Biochemist: The target is archaeal 30S ribosomal protein S8, and the binder is a nanobody.

The target's sequence is: MTMNNPLASVLSKLQNAQRLGSSEITTKSNSKVIRAVLAIMQENGYIASFSETEDRKGNLLTLKLSGMLNKTGVVTPNFTVKAGNFEMFEKRYLPAKDFGVLIVTTSKGMMTHKQAKEQKLGGKIVAYAY

The starting nanobody is: QVQLQESGGGLVAAGGSLRLSCAASGNTSIIRHTGWYRQAPGKERELVASIDSAGGTDYADSVKGRFTISRDNAKNTVYLAMASLKPEDTAVYYCAAARGYLPYDQLRDPSAWNYWGQGTQVTVSS

What is the site like?

Structural biologist: It combines a helical stretch of the target, running from Lys32 past Val33, Ala36, Ala39 and Ile40 to Glu43, with the loop and strands from Thr105 to Met111. Phe50 and a helix bearing Glu118 and Gln119 also contribute. Numbering is sequential along each chain, with no antibody scheme. All structures and outcomes here are computed predictions, untested by experiment. Each step is compared with the reference, the best design so far.

Biochemist: What does Asp58Tyr do in CDR2?

Structural biologist: The variant is predicted to bind much more weakly. Asp58 only grazes target Lys32, and with tyrosine the nanobody has no reliable placement. Losing a negative charge near that lysine may matter more than the slight contact suggests.

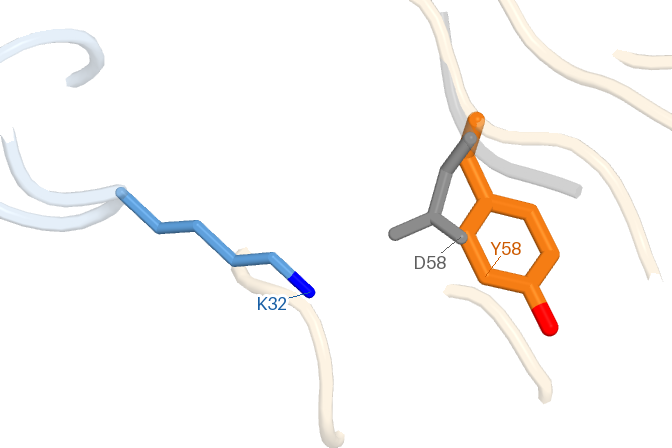
Asp58Tyr near target Lys32, with the old side chain in gray, the new one in orange and the target in blue. These views use one predicted model apiece and draw its polar contacts as dashes; only those that persist from model to model count as bonds in the text.

Biochemist: And Arg99Gly/Gly100Arg/Leu102Ile/Tyr104Thr in CDR3?

Structural biologist: The modelled interface deteriorates sharply. In the reference, Arg99 forms a salt bridge with target Glu118, Tyr104 rests against target Lys32, and Gly100 and Leu102 skim the target's loop. The variant's position is uncertain, and no single substitution can be blamed.

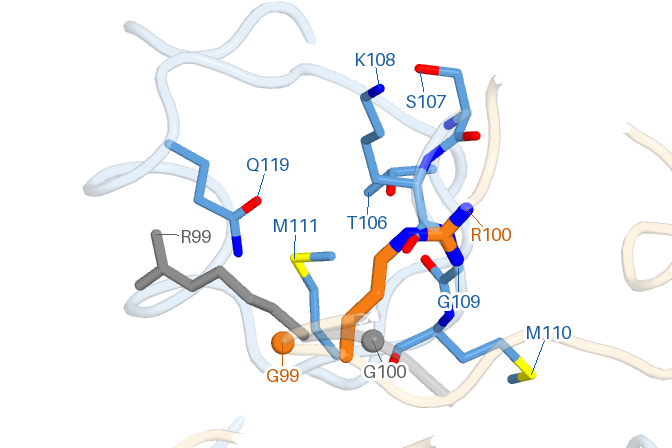
Gly100Arg and Arg99Gly laid onto the reference pose, with target Thr106 to Met111 and Gln119.

Biochemist: What about Gly100Leu alone?

Structural biologist: It is a poorer predicted binder. Gly100 lies lightly along target Lys108 to Met111, and the leucine variant cannot be placed with confidence. There may be little room for a side chain, or CDR3 may need glycine's backbone flexibility.

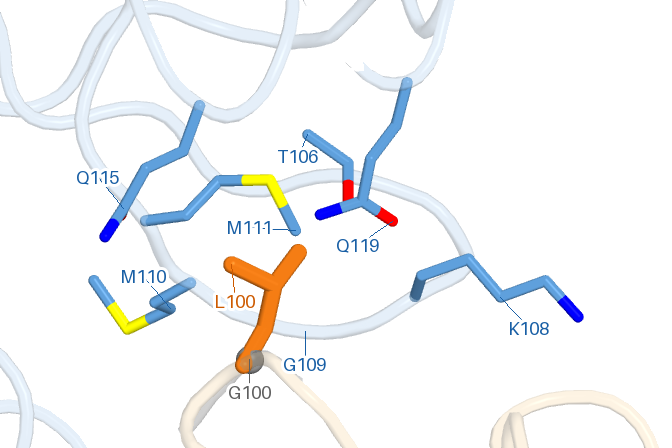
Gly100Leu laid onto the reference pose, beside target residues including Lys108 to Met111.

Biochemist: How does Arg32His/Gly100Tyr/Tyr101Arg/Tyr104Trp fare?

Structural biologist: Predicted binding is much weaker. The reference pairs its Arg32 with target Glu43, while Tyr101 lies on the target's helix and hydrogen bonds to the same glutamate. This step replaces both and puts a ring at binder position 100. No convincing complex emerges, and any of the substitutions could contribute.

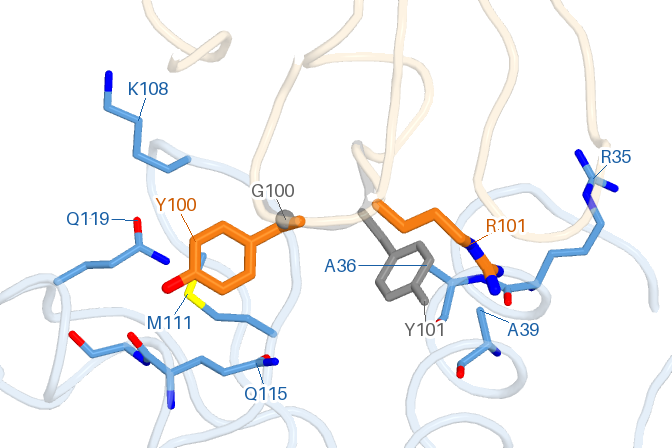
Tyr101Arg and Gly100Tyr laid onto the reference pose, with target residues including Ala36, Ala39, Lys108 and Met111.

Biochemist: What happens with Gln106Glu in CDR3?

Structural biologist: The modelled interface deteriorates greatly. Binder Gln106 hydrogen bonds to the backbone of target Thr106, whereas the glutamate variant finds no dependable pose. Glutamate has a similar shape but lacks the amide's hydrogen bond donor, which may be what that backbone needs.

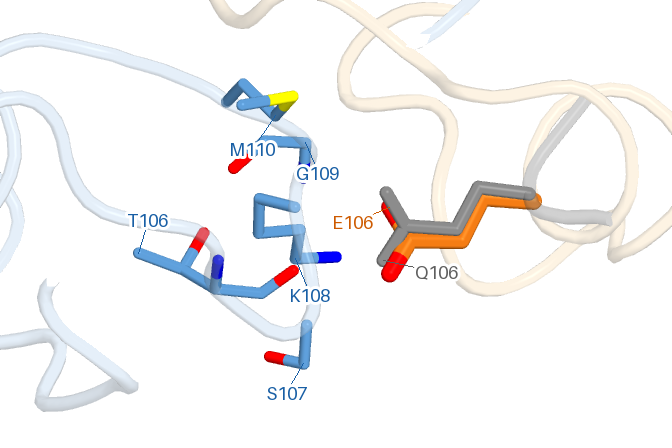
Gln106Glu laid onto the reference pose, beside target Thr106 to Met110.

Biochemist: And Arg32Thr in CDR1?

Structural biologist: That makes a far poorer predicted binder, with no settled orientation. Threonine is short and neutral, so it cannot reproduce arginine's salt bridge to target Glu43. This suggests that the charge pair helps anchor the nanobody.

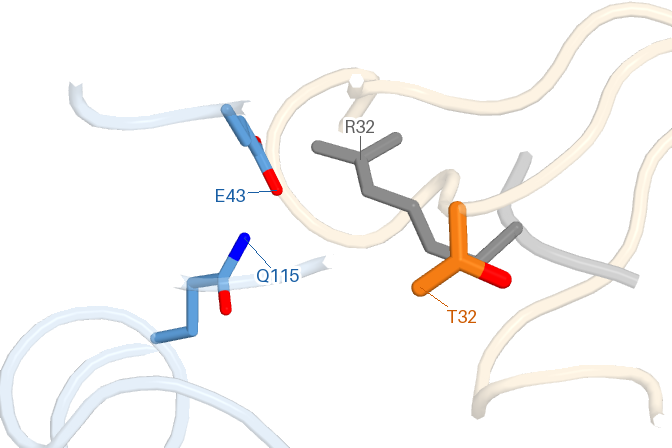
Arg32Thr with target Glu43 and Gln115.

Biochemist: What does Asp58Gln give?

Structural biologist: It is predicted to bind much more weakly. Aspartate's glancing contact with target Lys32 gives way to an uncertain pose. Both an aromatic and a polar neutral replacement fare badly, which points toward a role for the charge.

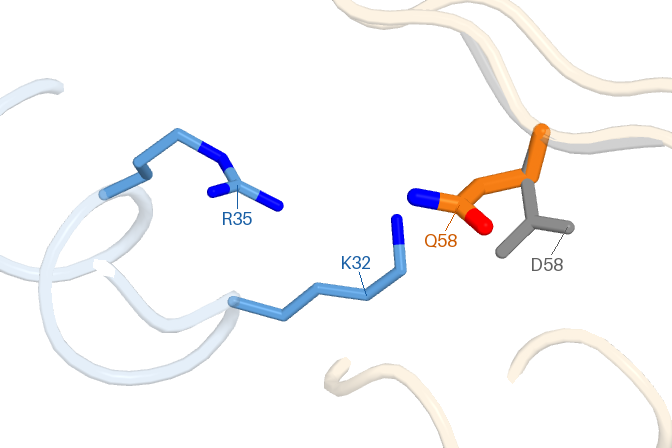
Asp58Gln laid onto the reference pose, near target Lys32 and Arg35.

Biochemist: How about Gln106Arg?

Structural biologist: Predicted binding weakens greatly. No trustworthy pose remains to show a replacement for the bond to target Thr106. Arginine can donate hydrogen bonds, but its length, or its positive charge near target Lys108, may not suit this loop.

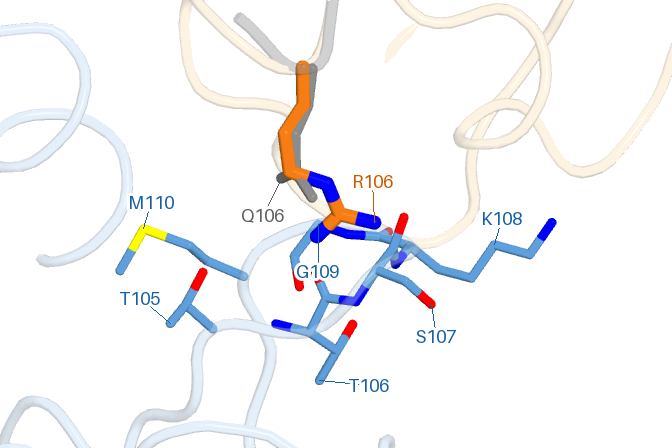
Gln106Arg laid onto the reference pose, beside target Thr105 to Met110.

Biochemist: What comes of Arg32Lys/Leu102Ala/Tyr104Trp/Ser111Leu?

Structural biologist: The modelled interface deteriorates badly, leaving the placement unresolved. In the reference, binder Ser111 hydrogen bonds through its backbone to target Lys108, which leucine could in principle also do. Lysine keeps the charge facing target Glu43, though with less reach. With both CDR3 residues 102 and 104 also changing size, the cause cannot be isolated.

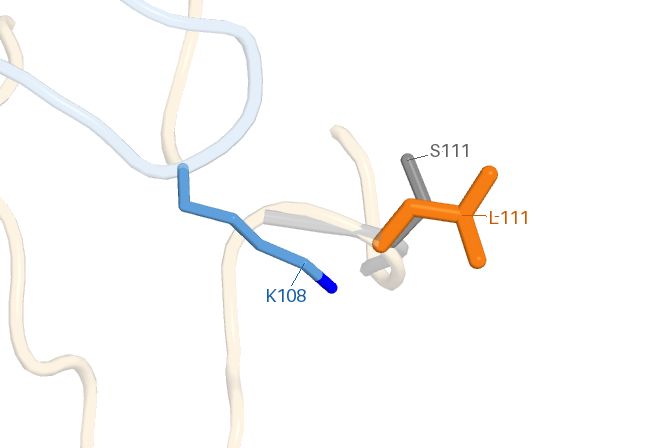
Ser111Leu laid onto the reference pose, with target Lys108.

Biochemist: And Arg99Gly by itself?

Structural biologist: Predicted binding is about the same, so the starting design remains the reference. The salt bridge to target Glu118 disappears, and packing against target Gln119 dwindles to a light touch. That bridge seems dispensable, and this substitution alone does not account for the decline in the earlier combination.

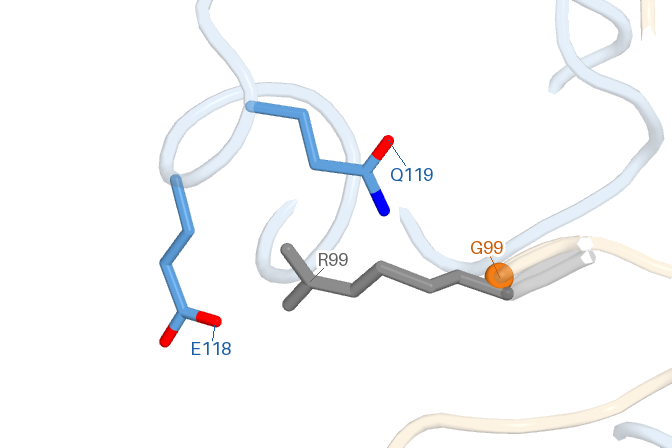
Arg99Gly with target Glu118 and Gln119.

Biochemist: What does Gln106Ser do?

Structural biologist: It yields a much poorer predicted binder that cannot be positioned reliably. Serine is probably too short to reach the backbone of target Thr106. Together with glutamate and arginine, it suggests that this position needs both glutamine's length and its neutral amide.

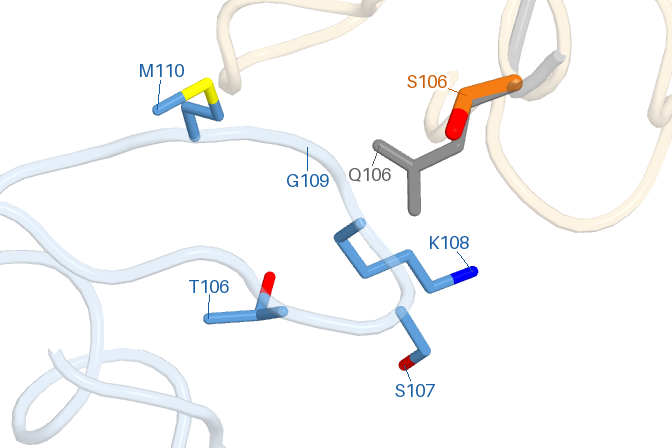
Gln106Ser laid onto the reference pose, beside target Thr106 to Met110.

Biochemist: How does Pro103Leu fare in CDR3?

Structural biologist: It is predicted to bind much more tightly and becomes the reference. Proline sits against target Met110, whereas leucine lies against target Lys32 and Val33, and neighboring binder Leu102 gains packing on target Lys108. Leucine plausibly suits the valine and the lysine's hydrocarbon stem, and removing proline's constraint may also let the loop settle.

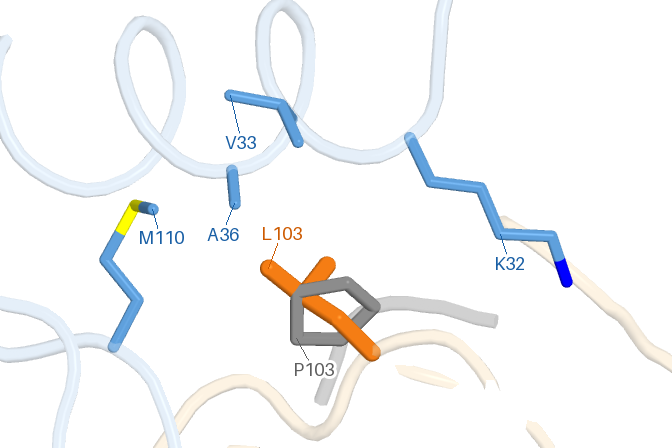
Pro103Leu with target Lys32, Val33, Ala36 and Met110.

Biochemist: With Leu103 carried forward, what about His33Glu in CDR1?

Structural biologist: The modelled interface improves, and this substitution is kept too. Histidine has no consistent target contact, while glutamate forms a salt bridge with target Lys32. Binder Asp52 gains a bridge to that lysine as Asp58 loses one. In CDR3, Leu103 picks up target Met110, and Leu102 gives up its packing on target Lys108. Better charge pairing around Lys32 is the likely benefit.

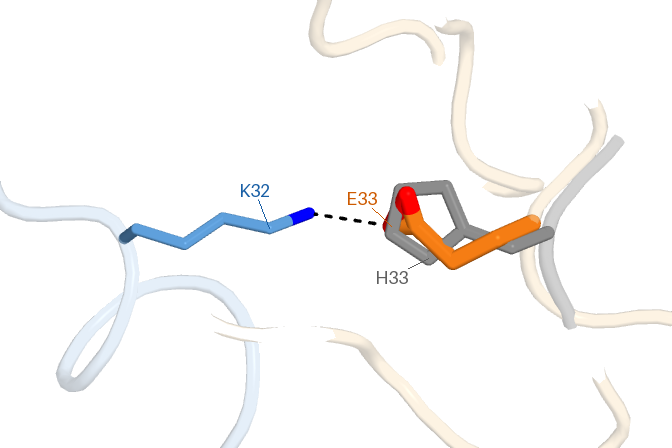
His33Glu with target Lys32.

Biochemist: And Tyr101Leu?

Structural biologist: The result is a far poorer predicted binder. Leucine preserves the backbone hydrogen bond with target Met110 and the packing on target Ala36 and Ile40. It loses tyrosine's contact with Ala39 and Glu43, including the hydrogen bond to the latter. Hydrophobicity alone seems insufficient, since tyrosine covers more of the helix and adds a polar tip.

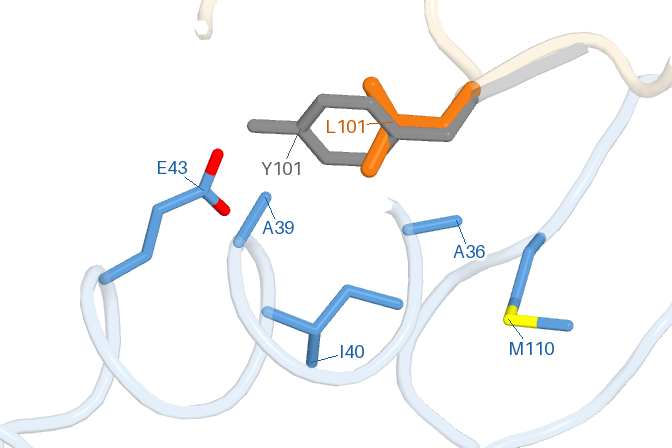
Tyr101Leu with target Ala36, Ala39, Ile40, Glu43 and Met110.

Biochemist: What happens with Ile30Val/Ser53Ala/Tyr104Glu/Asn114Gln?

Structural biologist: This variant is predicted to bind more tightly, and all four substitutions enter the reference. In CDR3, Asn114 only brushes target Lys108 and Gln119, while the longer glutamine packs against the first and hydrogen bonds to the second. Binder position 30 makes no steady contact either way, position 53 loses a faint one with target Glu43, and position 104 just grazes target Lys32 before and after. Binder Leu102 also gains a backbone hydrogen bond to that lysine. Gln114 is a plausible contributor, but this step does not isolate it.

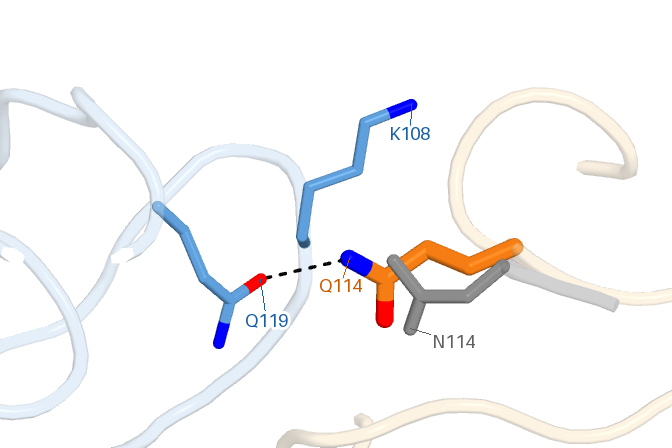
Asn114Gln with target Lys108 and Gln119.

Biochemist: What does Gly100Lys do?

Structural biologist: The modelled interface deteriorates severely. Glycine still skims target Lys108 to Met111, and lysine leaves the pose in doubt. As with leucine, crowding or lost flexibility could be responsible, perhaps compounded here by repulsion from target Lys108.

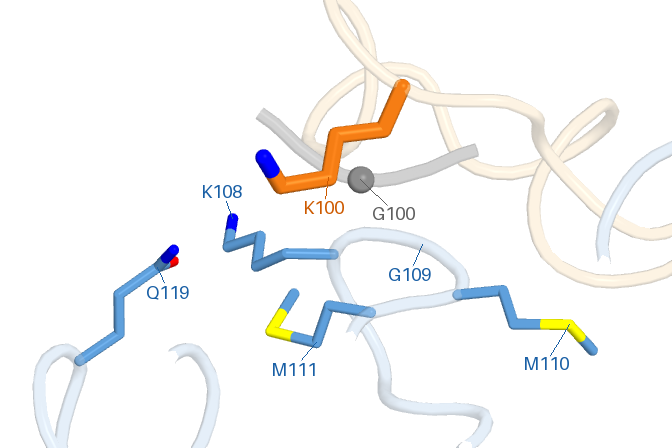
Gly100Lys with target Lys108 to Met111 and Gln119.

Biochemist: And Glu104Gln?

Structural biologist: Predicted binding is essentially unchanged, and the reference keeps Glu104. Either side chain makes only marginal contact with target Lys32, so a negative charge seems unnecessary here.

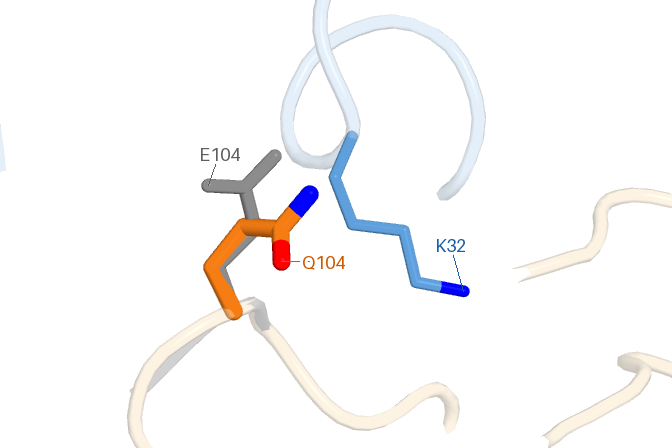
Glu104Gln with target Lys32.

Biochemist: How about Arg99Ile?

Structural biologist: It is a comparable predicted binder, so Arg99 stays. Isoleucine gives up the salt bridge to target Glu118 and nestles against target Lys108, Met111 and Gln119. Binder Gly100 gains a backbone hydrogen bond with Lys108, but binder Gln114 loses its packing and hydrogen bond. The gains and losses may cancel.

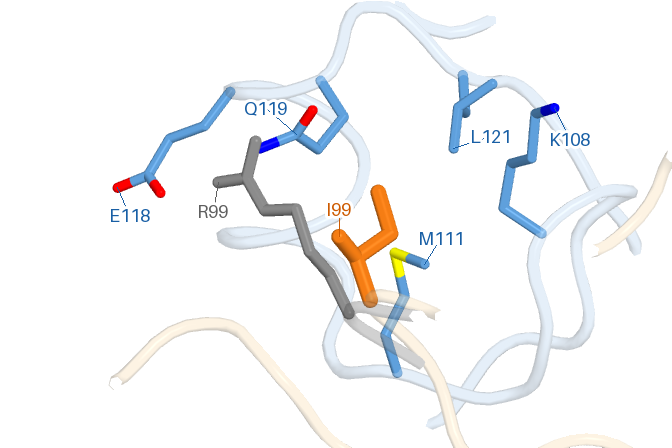
Arg99Ile with target Lys108, Met111, Glu118, Gln119 and Leu121.

Biochemist: Which design is best overall?

Structural biologist: The one carrying Ile30Val/His33Glu/Ser53Ala/Pro103Leu/Tyr104Glu/Asn114Gln. It is predicted to bind much more tightly than the starting nanobody, and its interface is modelled with confidence.

Its sequence is: QVQLQESGGGLVAAGGSLRLSCAASGNTSVIRETGWYRQAPGKERELVASIDAAGGTDYADSVKGRFTISRDNAKNTVYLAMASLKPEDTAVYYCAAARGYLLEDQLRDPSAWQYWGQGTQVTVSS

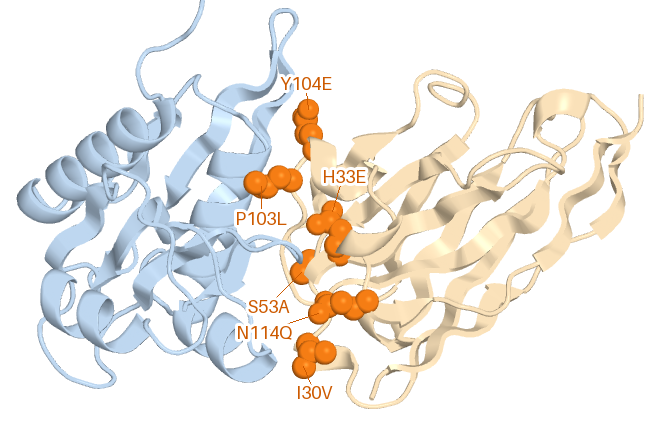
The whole final complex, with the target in pale blue, the binder in pale orange and side chains that differ from the start as orange spheres.

Biochemist: So what does this target want from a binder?

Structural biologist: The predictions favor a CDR3 with tyrosine at 101 to cover the target's helix and reach Glu43, leucine at 103 against target Lys32, Val33 and Met110, and glutamine at 106 for the backbone of target Thr106. They also favor complementary charges, with binder Arg32 facing target Glu43, and binder Glu33 and Asp52 around target Lys32. Glutamine at binder position 114 may help, although it is only seen to do so in combination.

Binder position 99 tolerates glycine or isoleucine, and 104 accepts glutamate or glutamine. The predictions argue against adding bulk at Gly100, trading Tyr101 for a smaller aliphatic residue, replacing Gln106, or removing the charge of Arg32 or, at least in the starting design, Asp58. Gly100 and Asp58 show that a binder residue can matter to the predicted interface even when it hardly touches the target.